User: The target is the RNA-binding domain of transcription termination factor Rho from Salmonella typhi: DIFGDGVLEILQDGFGFLRSADSSYLAGPDDIYVSPSQIRRFNLRTGDTISGKIRPPKEGERYFALLKVNEVNYDK

The starting antibody Fv, with heavy (HC) and light (LC) chains each numbered sequentially: VH: QVQLVQSGAEVKKPGASVKVSCKASGYTFSRTDMNWVRQAPGQGLEWMGWIDPEDGETNYAQKVQGRVTMTADTSTSTAYMDLRSLRSDDTAVYYCAREAGGSPAGGVYVWGQGTTVTVSS VL: DIVMTQTPLSLSVTPGQPASISCKSSQSLLDGNGNNALYWYLQKPGQPPQLLIYKASNRYSGVPDRFSGSGSGTDFTLKISRVEAEDVGIYYCMQLLGAQITFGQGTKVEIK

The predicted pose of the binder on its target:
């Protein structure tokens, strides 16, 4: 299993990215995609710190994607 | 863009099962939940549940809990809804639907064409 | 479960006249980002539902400006300022707060 973390930024289109401290929370190639349904499911907000299971991009994708949320703001 | 193509109409007797397929194209299948919604003749829309194709996690509406199984095959980009112990009031058009992406704050769904399931003795 | 209650369930409207549909939820639809997770759909005869209004008050692309949505929290309204023949169908409110989706019962809008 691959794990990742970051701070969520929700974009105008309703999906989001986990931005990493390594990129000073700026947009970049290491961002982790977060789907609109995940944001609704876990009631996520821009600024939340998220960690969980991730997967590498599949064909046609540019970014890693969040599979399962393990912690939100360090709560399980 | 994203298209959802469902399997053909089904006629079933009470007590049987039905399995409806929904094939996604034009987008990455595993990124968002696939929802199933049905509509009985002359009635409103009834959400049945969703499946996350990535890990198989499901959430079912209470009314169908215990009779429905939703599955997904990421290699073929196909979701399935299996409804067991059919009753006449399961007669409906069954839709698959998933979020289209690229819409402001979600809530825009791409819908399959619908699959008519008729349950009659 | 969040219960969505629409009124009226049926409207018969003279062309060119206004129509108003109410949707009430059993709990607040405000999400953690301050948006109302309330959507209005139109299902025309023989078609899947199509989106009209997202997040309570925002018209989706291509939707005529005679459609407007309002409300917050638990009480929401869809208005059609002048009903046209192409507006015939069943209107649904839909909530997307949390893990489950629920629809109102639908409001059938007919001409005459």
């Amino acid at each position: 299993d691959i794990f990742g973390d970051g701070v969520l930024e929700i974009l105008q289109d309703g999906f989001g990215f986990l931005r990493s401290a390594d990129s000073s929370y700026l947009a970049g190639p290491d961002d982790i995609y977060v789907s609109p349904s995940q944001i609704r499911r876990f009631n996520l907000r821009t600024g939340d710190t998220i960690s969980g299971k991730i997967r590498p991009p599949k064909e046609g994708e540019r970014y890693f994607a969040l599979l399962k949320v393990n912690e939100v703001n360090y709560d399980k | 863009q994203v298209q959802l193509v469902q399997s053909g109409a089904e006629v079933k007797k009470p007590g049987a099962s039905v399995k409806v397929s929904c094939k996604a194209s034009g987008y990455t299948f595993s990124r968002t939940d696939m929802n199933w919604v049905r509509q009985a003749p002359g009635q409103g829309l009834e959400w049945m549940g969703w499946i996350d194709p990535e890990d198989g996690e499901t959430n079912y509406a209470q009314k169908v809990q215990g009779r429905v199984t939703m599955t997904a095959d990421t290699s073929t980009s196909t979701a399935y809804m299996d409804l067991r112990s059919l009753r006449s009031d399961d007669t409906a058009v069954y839709y698959c639907a998933r979020e289209a992406g690229g819409s402001p704050a979600g809530g825009v769904y791409v819908w399959g064409q619908g699959t008519t399931v008729t349950v009659s003795s | 479960d969040i219960v969505m209650t629409q009124t009226p369930l049926s409207l018969s409207v003279t062309p060119g006249q206004p129509a108003s549909i109410s949707c009430k939820s059993s709990q607040s639809l405000l999400d953690g980002n301050g948006n109302n997770a309330l959507y209005w759909y139109l299902q025309k005869p023989g078609q899947p539902p199509q989106l009209l209004i997202y997040k309570a008050s925002n018209r989706y692309s291509g939707v005529p400006d005679r459609f407007s949505g309002s409300g917050s929290g638990t009480d929401f309204t869809l208005k059609i300022s002048r009903v046209e023949a192409e507006d015939v169908g069943i209107y649904y409110c839909m909530q997307l707060l949390g893990a489950q989706i629920t629809f109102g019962q639908g409001t059938k809008v007919e001409i005459k």

Model: Every structure and change in binding described here is predicted, not measured.

User: What happens to binding if we go with G to Y at HC position 106?

Model: It is predicted to stay roughly unchanged, so the parent sequence stands. The glycine only grazes Rho's D13, G14, P36 and R40, and the tyrosine finds no steady partner. The pose shifts, bringing HC F29 against Rho's R55 and K58 but breaking HC S30's hydrogen bond to that lysine.

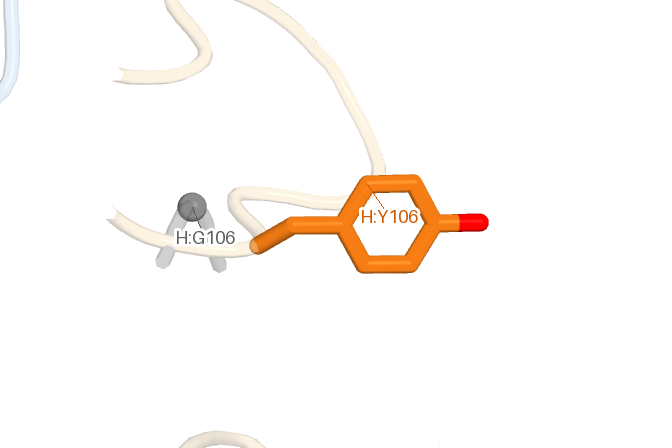
G to Y at HC 106, old side chain (gray) overlaid on the new pose (side chain orange), with no target residue (blue elsewhere) near enough to draw. The close-ups each come from a single predicted structure, whose polar contacts are dashed; the text counts only contacts that most of the models share.

User: Claim: the mutant with L to F at LC position 96 binds better than the parent sequence. Agree or disagree?

Model: Disagree; it is predicted to bind worse. The leucine rests against Rho's R40. The mutant cannot be placed reliably, so its contacts offer no explanation.

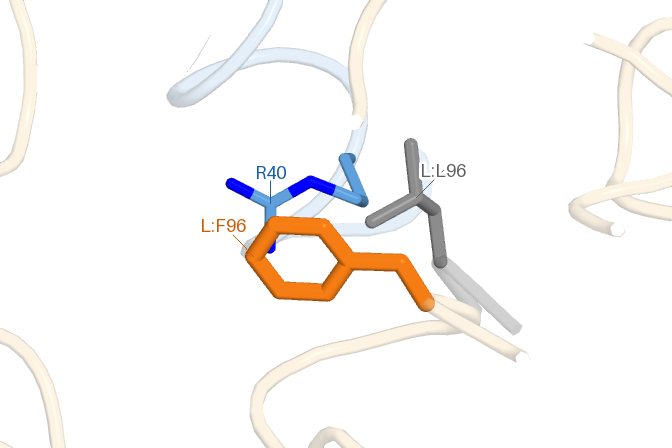
L to F at LC 96, with Rho's R40.

User: Take T to Y at HC position 28, S to W at HC 30, D to Y at HC 55 and N to E at LC 33. Claim: this mutant and the parent sequence bind about equally. True or false?

Model: True, as modelled, and the swaps are not kept. HC Y28 loses Rho's E61, while HC W30 trades Rho's K58 for F15, Y63 and Y33. HC Y55 settles on Rho's A65, L66 and L67, and LC E33 keeps Rho's R45 and T46 but releases L44. The shifted pose also pulls HC D33, W50 and D52 off Rho's R41, which may cancel the new aromatic packing.

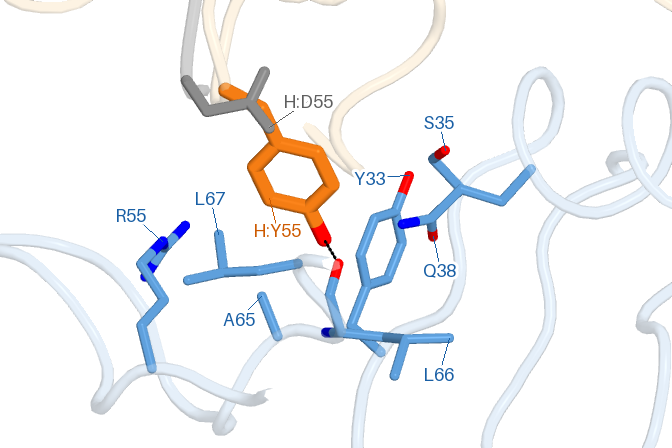
D to Y at HC 55, overlaid on the new pose, with Rho's A65, L66 and L67.

User: Characterise the effect of these HC swaps: R to N at position 31, G to I at 102, S to T at 103 and G to Y at 106.

Model: Unfavourable: predicted binding suffers. In the parent sequence, HC R31 lies against Rho's Y33 and pairs with its E61, while the other three skim the area around Rho's D13. No dependable pose emerges, and no single swap can be blamed.

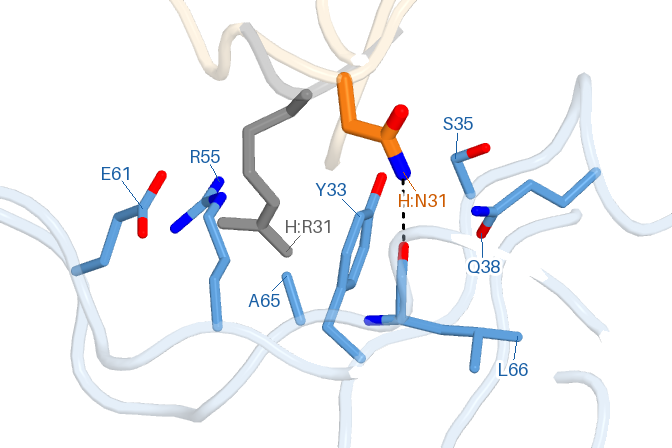
R to N at HC 31, with Rho's Y33, R55 and E61.

User: What happens with E to K at HC position 54, G to R at HC 106, Y to E at HC 109 and G to E at LC 32?

Model: Predicted binding gets weaker. HC E54 forms a salt bridge with Rho's R55, HC G106 and Y109 sit near Rho's R40, and LC G32's backbone bonds to Rho's N43. Adding positive charges beside those arginines plausibly causes repulsion, though the mutant's pose is uncertain.

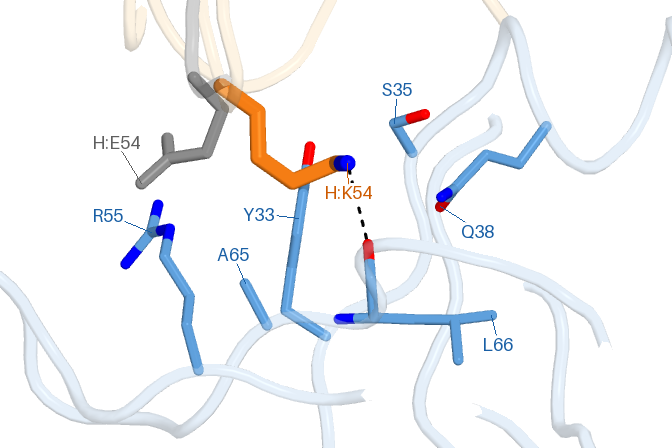
E to K at HC 54, overlaid on the new pose, with Rho's Y33, Q38 and R55.

User: Claim: the HC mutant with T to R at position 28, E to Q at 99, S to A at 103 and A to T at 105 beats the parent sequence. Agree or disagree?

Model: Disagree; it is expected to bind worse. HC T28 hydrogen-bonds to Rho's E61, HC S103 and A105 lie by Rho's D13, and HC E99 pairs with Rho's R40. Neutral glutamine cannot keep that salt bridge, but with four swaps and no trustworthy pose, this is only one possible cause.

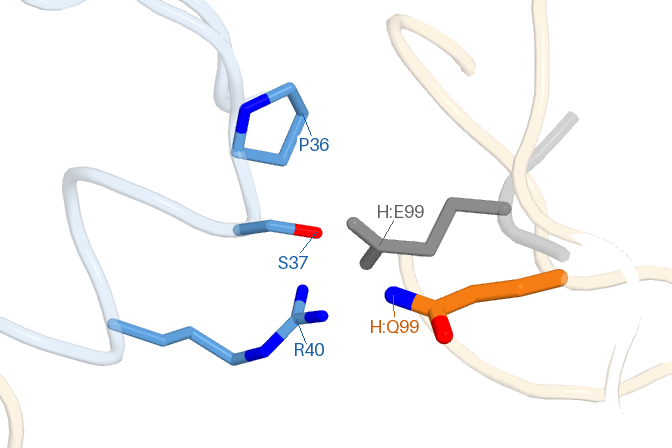
E to Q at HC 99, with Rho's P36, S37 and R40.

User: Claim: R to S at HC position 31 leaves binding about equal. True or false?

Model: True in the prediction, though the pose is doubtful, and the parent sequence stays. The arginine touches Rho's Y33 and pairs with its E61, but also sits near its positive R55. Removing attraction and repulsion together may even out.

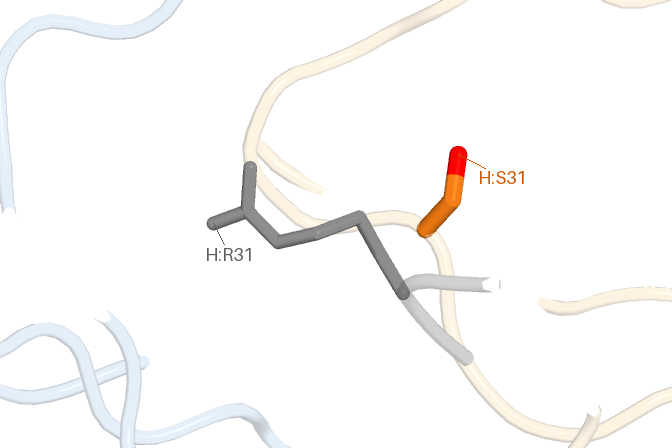
R to S at HC 31, overlaid on the new pose, with no target residue in range.

User: Characterise the HC mutant with D to Y at position 52, E to Q at 54, E to M at 99 and A to Q at 105.

Model: Unfavourable: computed binding drops. The three acids form salt bridges with Rho's R41, R55 and R40 respectively, and HC A105 shares a backbone hydrogen bond with Rho's D13. The mutant has no clear placement, but stripping three negative charges from beside arginines is a likely cost.

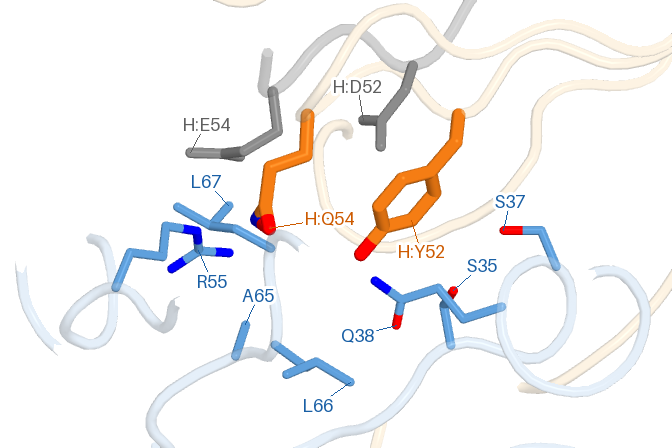
E to Q at HC 54 and D to Y at HC 52, with Rho's S37, R55 and L67.

User: What happens if we go with G to N at LC position 32?

Model: Predicted binding improves slightly, and this becomes the parent sequence. Glycine offers Rho's N43 only a backbone hydrogen bond. Asparagine keeps it, adds bonds to that residue's backbone and side chain, and leans on Rho's N43 and R45. An amide, able to donate and accept hydrogen bonds, seems to suit this polar loop.

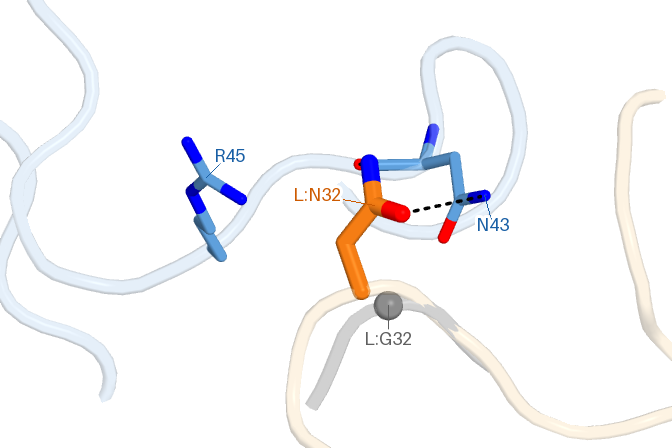
G to N at LC 32, with Rho's N43 and R45.

User: Claim: the HC mutant with E to D at position 54, G to M at 102, P to N at 104 and G to Y at 106 is a better binder than the parent sequence. Agree or disagree?

Model: Agree, it is predicted to bind slightly better, and all four swaps carry forward. The shorter HC D54 retains salt bridges to Rho's R55 and K58. In CDR-H3, M102 still only brushes Rho's D13, but HC N104 and Y106 turn glancing contacts into packing on Rho's Q12 and G14. HC D33 gains a salt bridge to Rho's R40, while LC N32 loses a hydrogen bond. The credit belongs to the group.

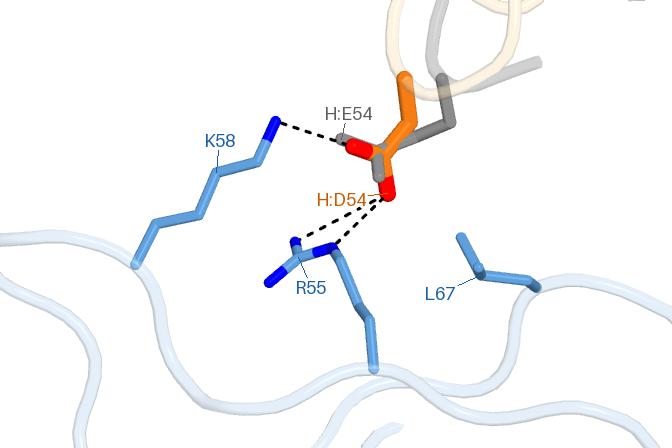
E to D at HC 54, with Rho's R55, K58 and L67.

User: Claim: the mutant with N to S at LC position 32 and the parent sequence bind about equally. True or false?

Model: False; the mutant is modelled as worse. Serine still touches Rho's R45 and bonds to the backbone of its L44, but loses asparagine's hold on Rho's N43, perhaps for lack of reach. The pose shifts, and HC D33 loses contacts with Rho's S37 and R40.

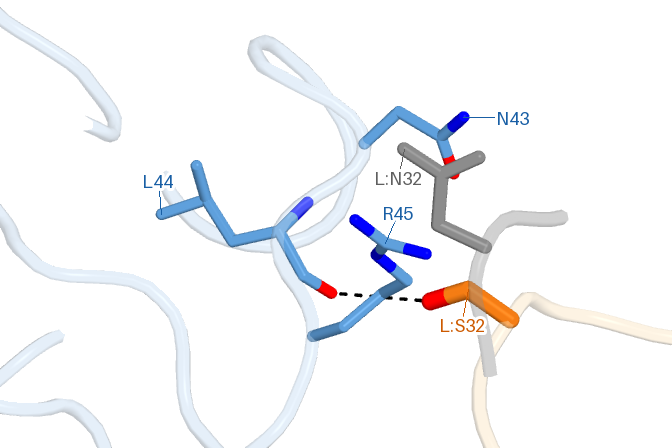
N to S at LC 32, with Rho's N43, L44 and R45.

User: Characterise the effect of T to Y at HC position 32, D to Y at HC 54, N to Q at HC 104 and L to Q at LC 96.

Model: Strongly unfavourable: predicted binding falls sharply. All four original residues engage Rho, meeting in turn its P36, its R55 and K58, its Q12 and its R40. Losing an acid while disturbing three packing sites may be too much, although there is no reliable pose to confirm it.

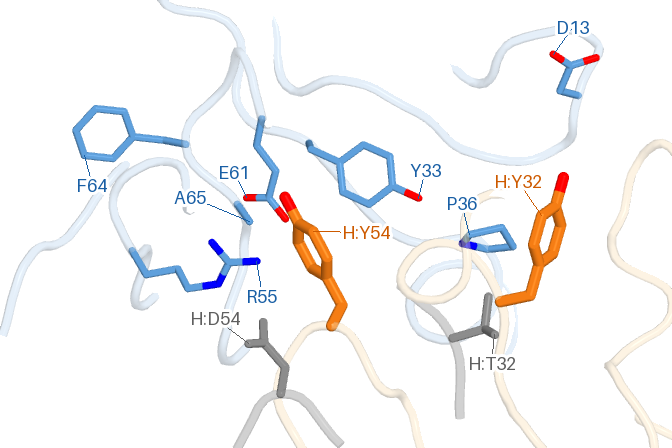
D to Y at HC 54 and T to Y at HC 32, with Rho's Y33, P36 and R55.

User: What happens with I to T at LC position 101?

Model: Binding is predicted to weaken. Neither residue holds any contact with Rho, yet HC D33 loses its salt bridge to Rho's R40, and HC D52 and E57 lose theirs to Rho's R41. The effect looks indirect: the hydrophobic isoleucine may help support the binding loops.

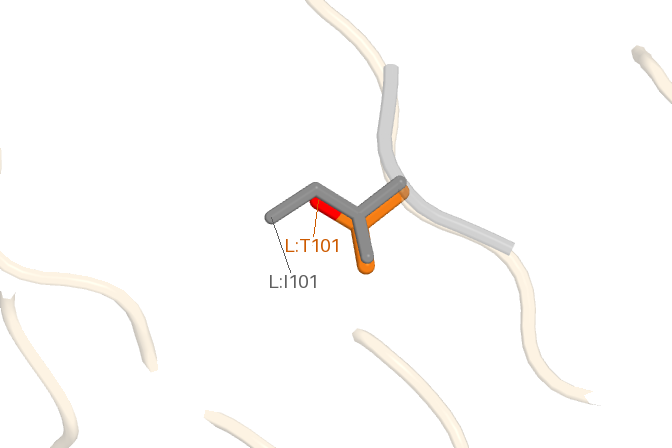
I to T at LC 101, with no target residue close enough to show.

User: Claim: S to T at HC position 30, T to G at HC 32, N to P at HC 104 and Q to R at LC 100 together give a better binder. Agree or disagree?

Model: Disagree; the prediction is slightly worse. In a shifted pose, HC T30 reaches Rho's K58 and E61, where serine only grazes Rho's Y33. However, HC G32 and P104 give up packing on Rho's P36 and Q12, and HC D33 loses its salt bridge to Rho's R40. LC 100 has no steady contact either way. The losses apparently outweigh the gains.

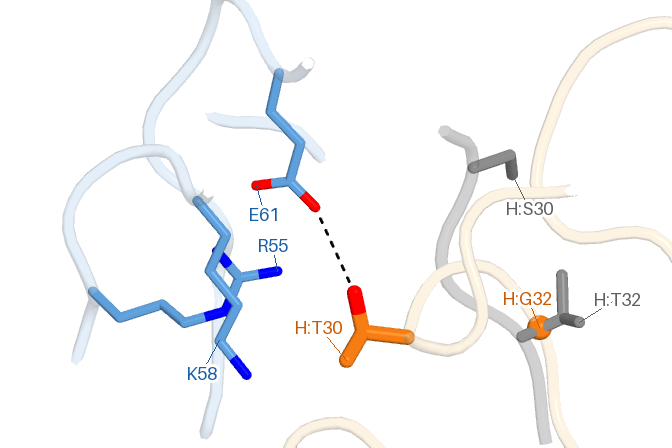
S to T at HC 30 and T to G at HC 32, overlaid on the new pose, with Rho's R55, K58 and E61.

User: Claim: on the current parent sequence, L to F at LC position 96 leaves binding about equal. True or false?

Model: True, as computed, so leucine stays. Either side chain rests against Rho's R40. Elsewhere, HC F29 and R31 gain contacts while HC D33 and D55 lose salt bridges. The same swap fares worse in the starting sequence, so its effect seems to depend on the surrounding residues.

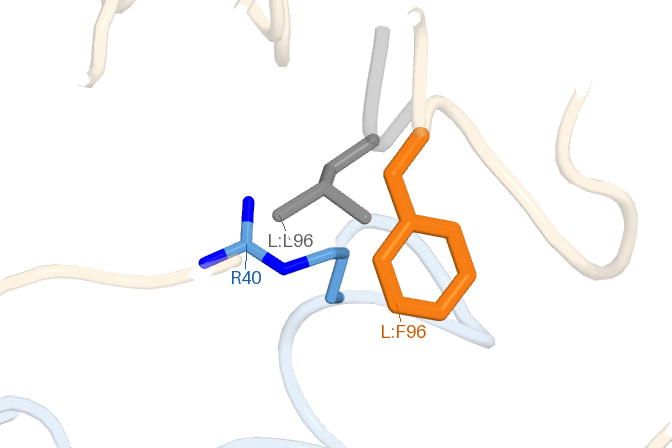
L to F at LC 96, with Rho's R40.

User: Characterise the effect of N to S at HC position 104.

Model: Unfavourable: modelled binding suffers. Asparagine lies against Rho's Q12, whereas the smaller serine merely skims its D13. HC D33 also loses contacts with Rho's S37, which suggests that the asparagine helps seat more than its own loop.

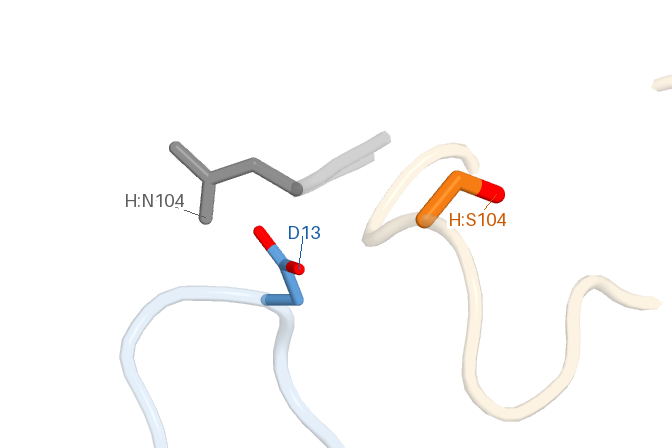
N to S at HC 104, overlaid on the new pose, with Rho's D13.

User: What happens if we go with D to L at LC position 31?

Model: Predicted binding gets much weaker. The aspartate hardly touches Rho's N43 and the mutant has no convincing pose, so direct contacts do not explain it. The acid might shape CDR-L1 or complement the positive charge nearby on Rho.

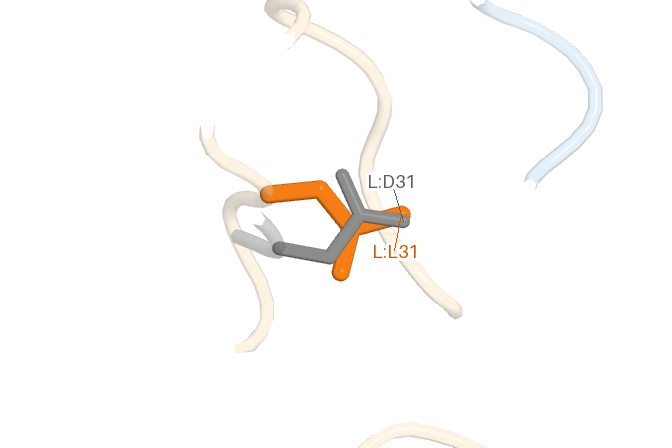
D to L at LC 31, overlaid on the new pose, with no target residue in range.

User: Claim: the mutant with T to N at HC position 32, N to E at HC 104, Y to N at HC 106 and N to Q at LC 33 binds better. Agree or disagree?

Model: Disagree; it is predicted to bind far worse. The original HC residues pack against Rho's P36, Q12 and G14 respectively, and LC N33 hydrogen-bonds to the backbone of Rho's L44 and T46. Such bonds are sensitive to side-chain length, but the pose is unresolved and any of the swaps could contribute.

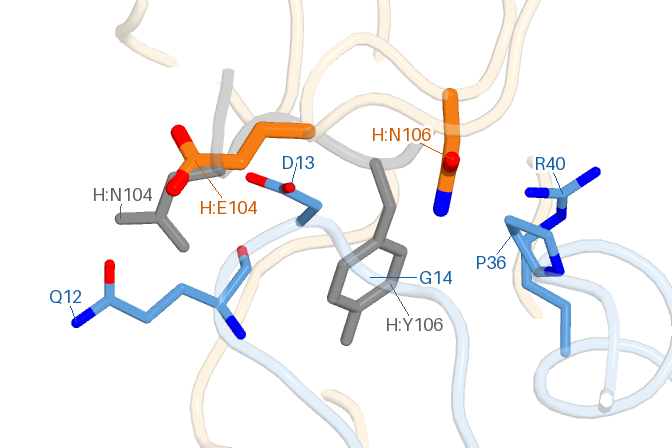
Y to N at HC 106 and N to E at HC 104, with Rho's Q12, G14 and P36.

User: Claim: the mutant with D to S at HC position 55 and the parent sequence bind about equally. True or false?

Model: False; the mutant is predicted to bind better and becomes the parent sequence. Aspartate pairs with Rho's K68, whereas serine nestles against its L67. HC D52 gains packing on Rho's R41, although HC E57 loses Rho's K68 and HC Y106 loses Rho's G14. A small neutral residue may sit more easily beside a leucine and relieve repulsion within the acidic CDR-H2.

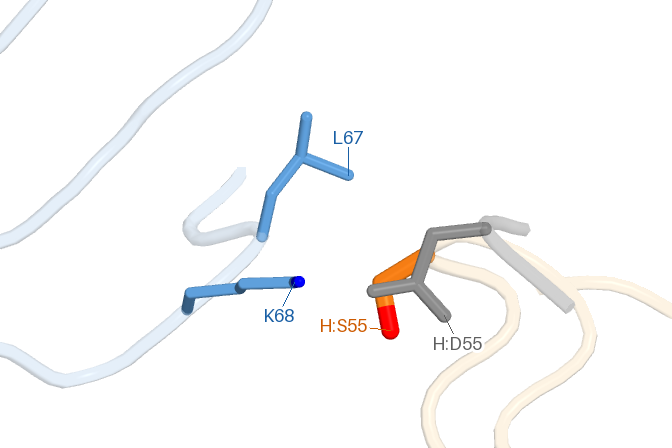
D to S at HC 55, with Rho's L67 and K68.

User: Which design is best overall?

Model: The predictions favour this one: VH: QVQLVQSGAEVKKPGASVKVSCKASGYTFSRTDMNWVRQAPGQGLEWMGWIDPDSGETNYAQKVQGRVTMTADTSTSTAYMDLRSLRSDDTAVYYCAREAGMSNAYGVYVWGQGTTVTVSS VL: DIVMTQTPLSLSVTPGQPASISCKSSQSLLDNNGNNALYWYLQKPGQPPQLLIYKASNRYSGVPDRFSGSGSGTDFTLKISRVEAEDVGIYYCMQLLGAQITFGQGTKVEIK

It carries G to N at LC 32 and, in HC, E to D at 54, D to S at 55, G to M at 102, P to N at 104 and G to Y at 106. It is predicted to bind far better than the start, with moderate confidence in the modelled interface.

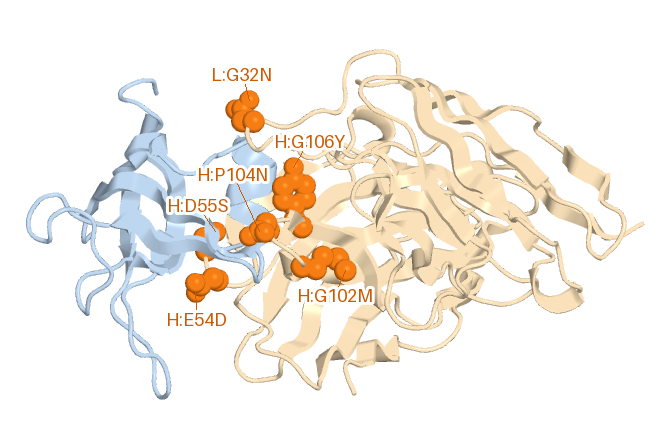
The whole final complex, target pale blue and binder pale orange, with side chains that differ from the start as orange spheres.

User: What does this target want from a binder?

Model: The predictions favour acids facing Rho's basic residues: HC D33 and E99 at its R40, HC D33, D52 and E57 at its R41, and HC D54 at its R55 and K58. Hydrophobic or aromatic side chains flank these pairs, with HC W50 on Rho's R41, LC L96 on its R40, and HC Y106 on its P36, I39 and R40.

On either side, they favour asparagines: LC N32 and N33 along Rho's N43 to T46, and HC N104 at Rho's Q12, where the CDR-H3 backbone also forms hydrogen bonds. Not every salt bridge is worth keeping, since serine is preferred to aspartate at HC 55, beside Rho's L67.

They argue against shrinking LC N32 or HC N104 to serine, and against leucine at LC 31 or threonine at LC 101, even though those two positions make little or no contact. Removing or reversing the charges at HC 52, 54 and 99 also looks risky, though that evidence comes only from mutants with several swaps.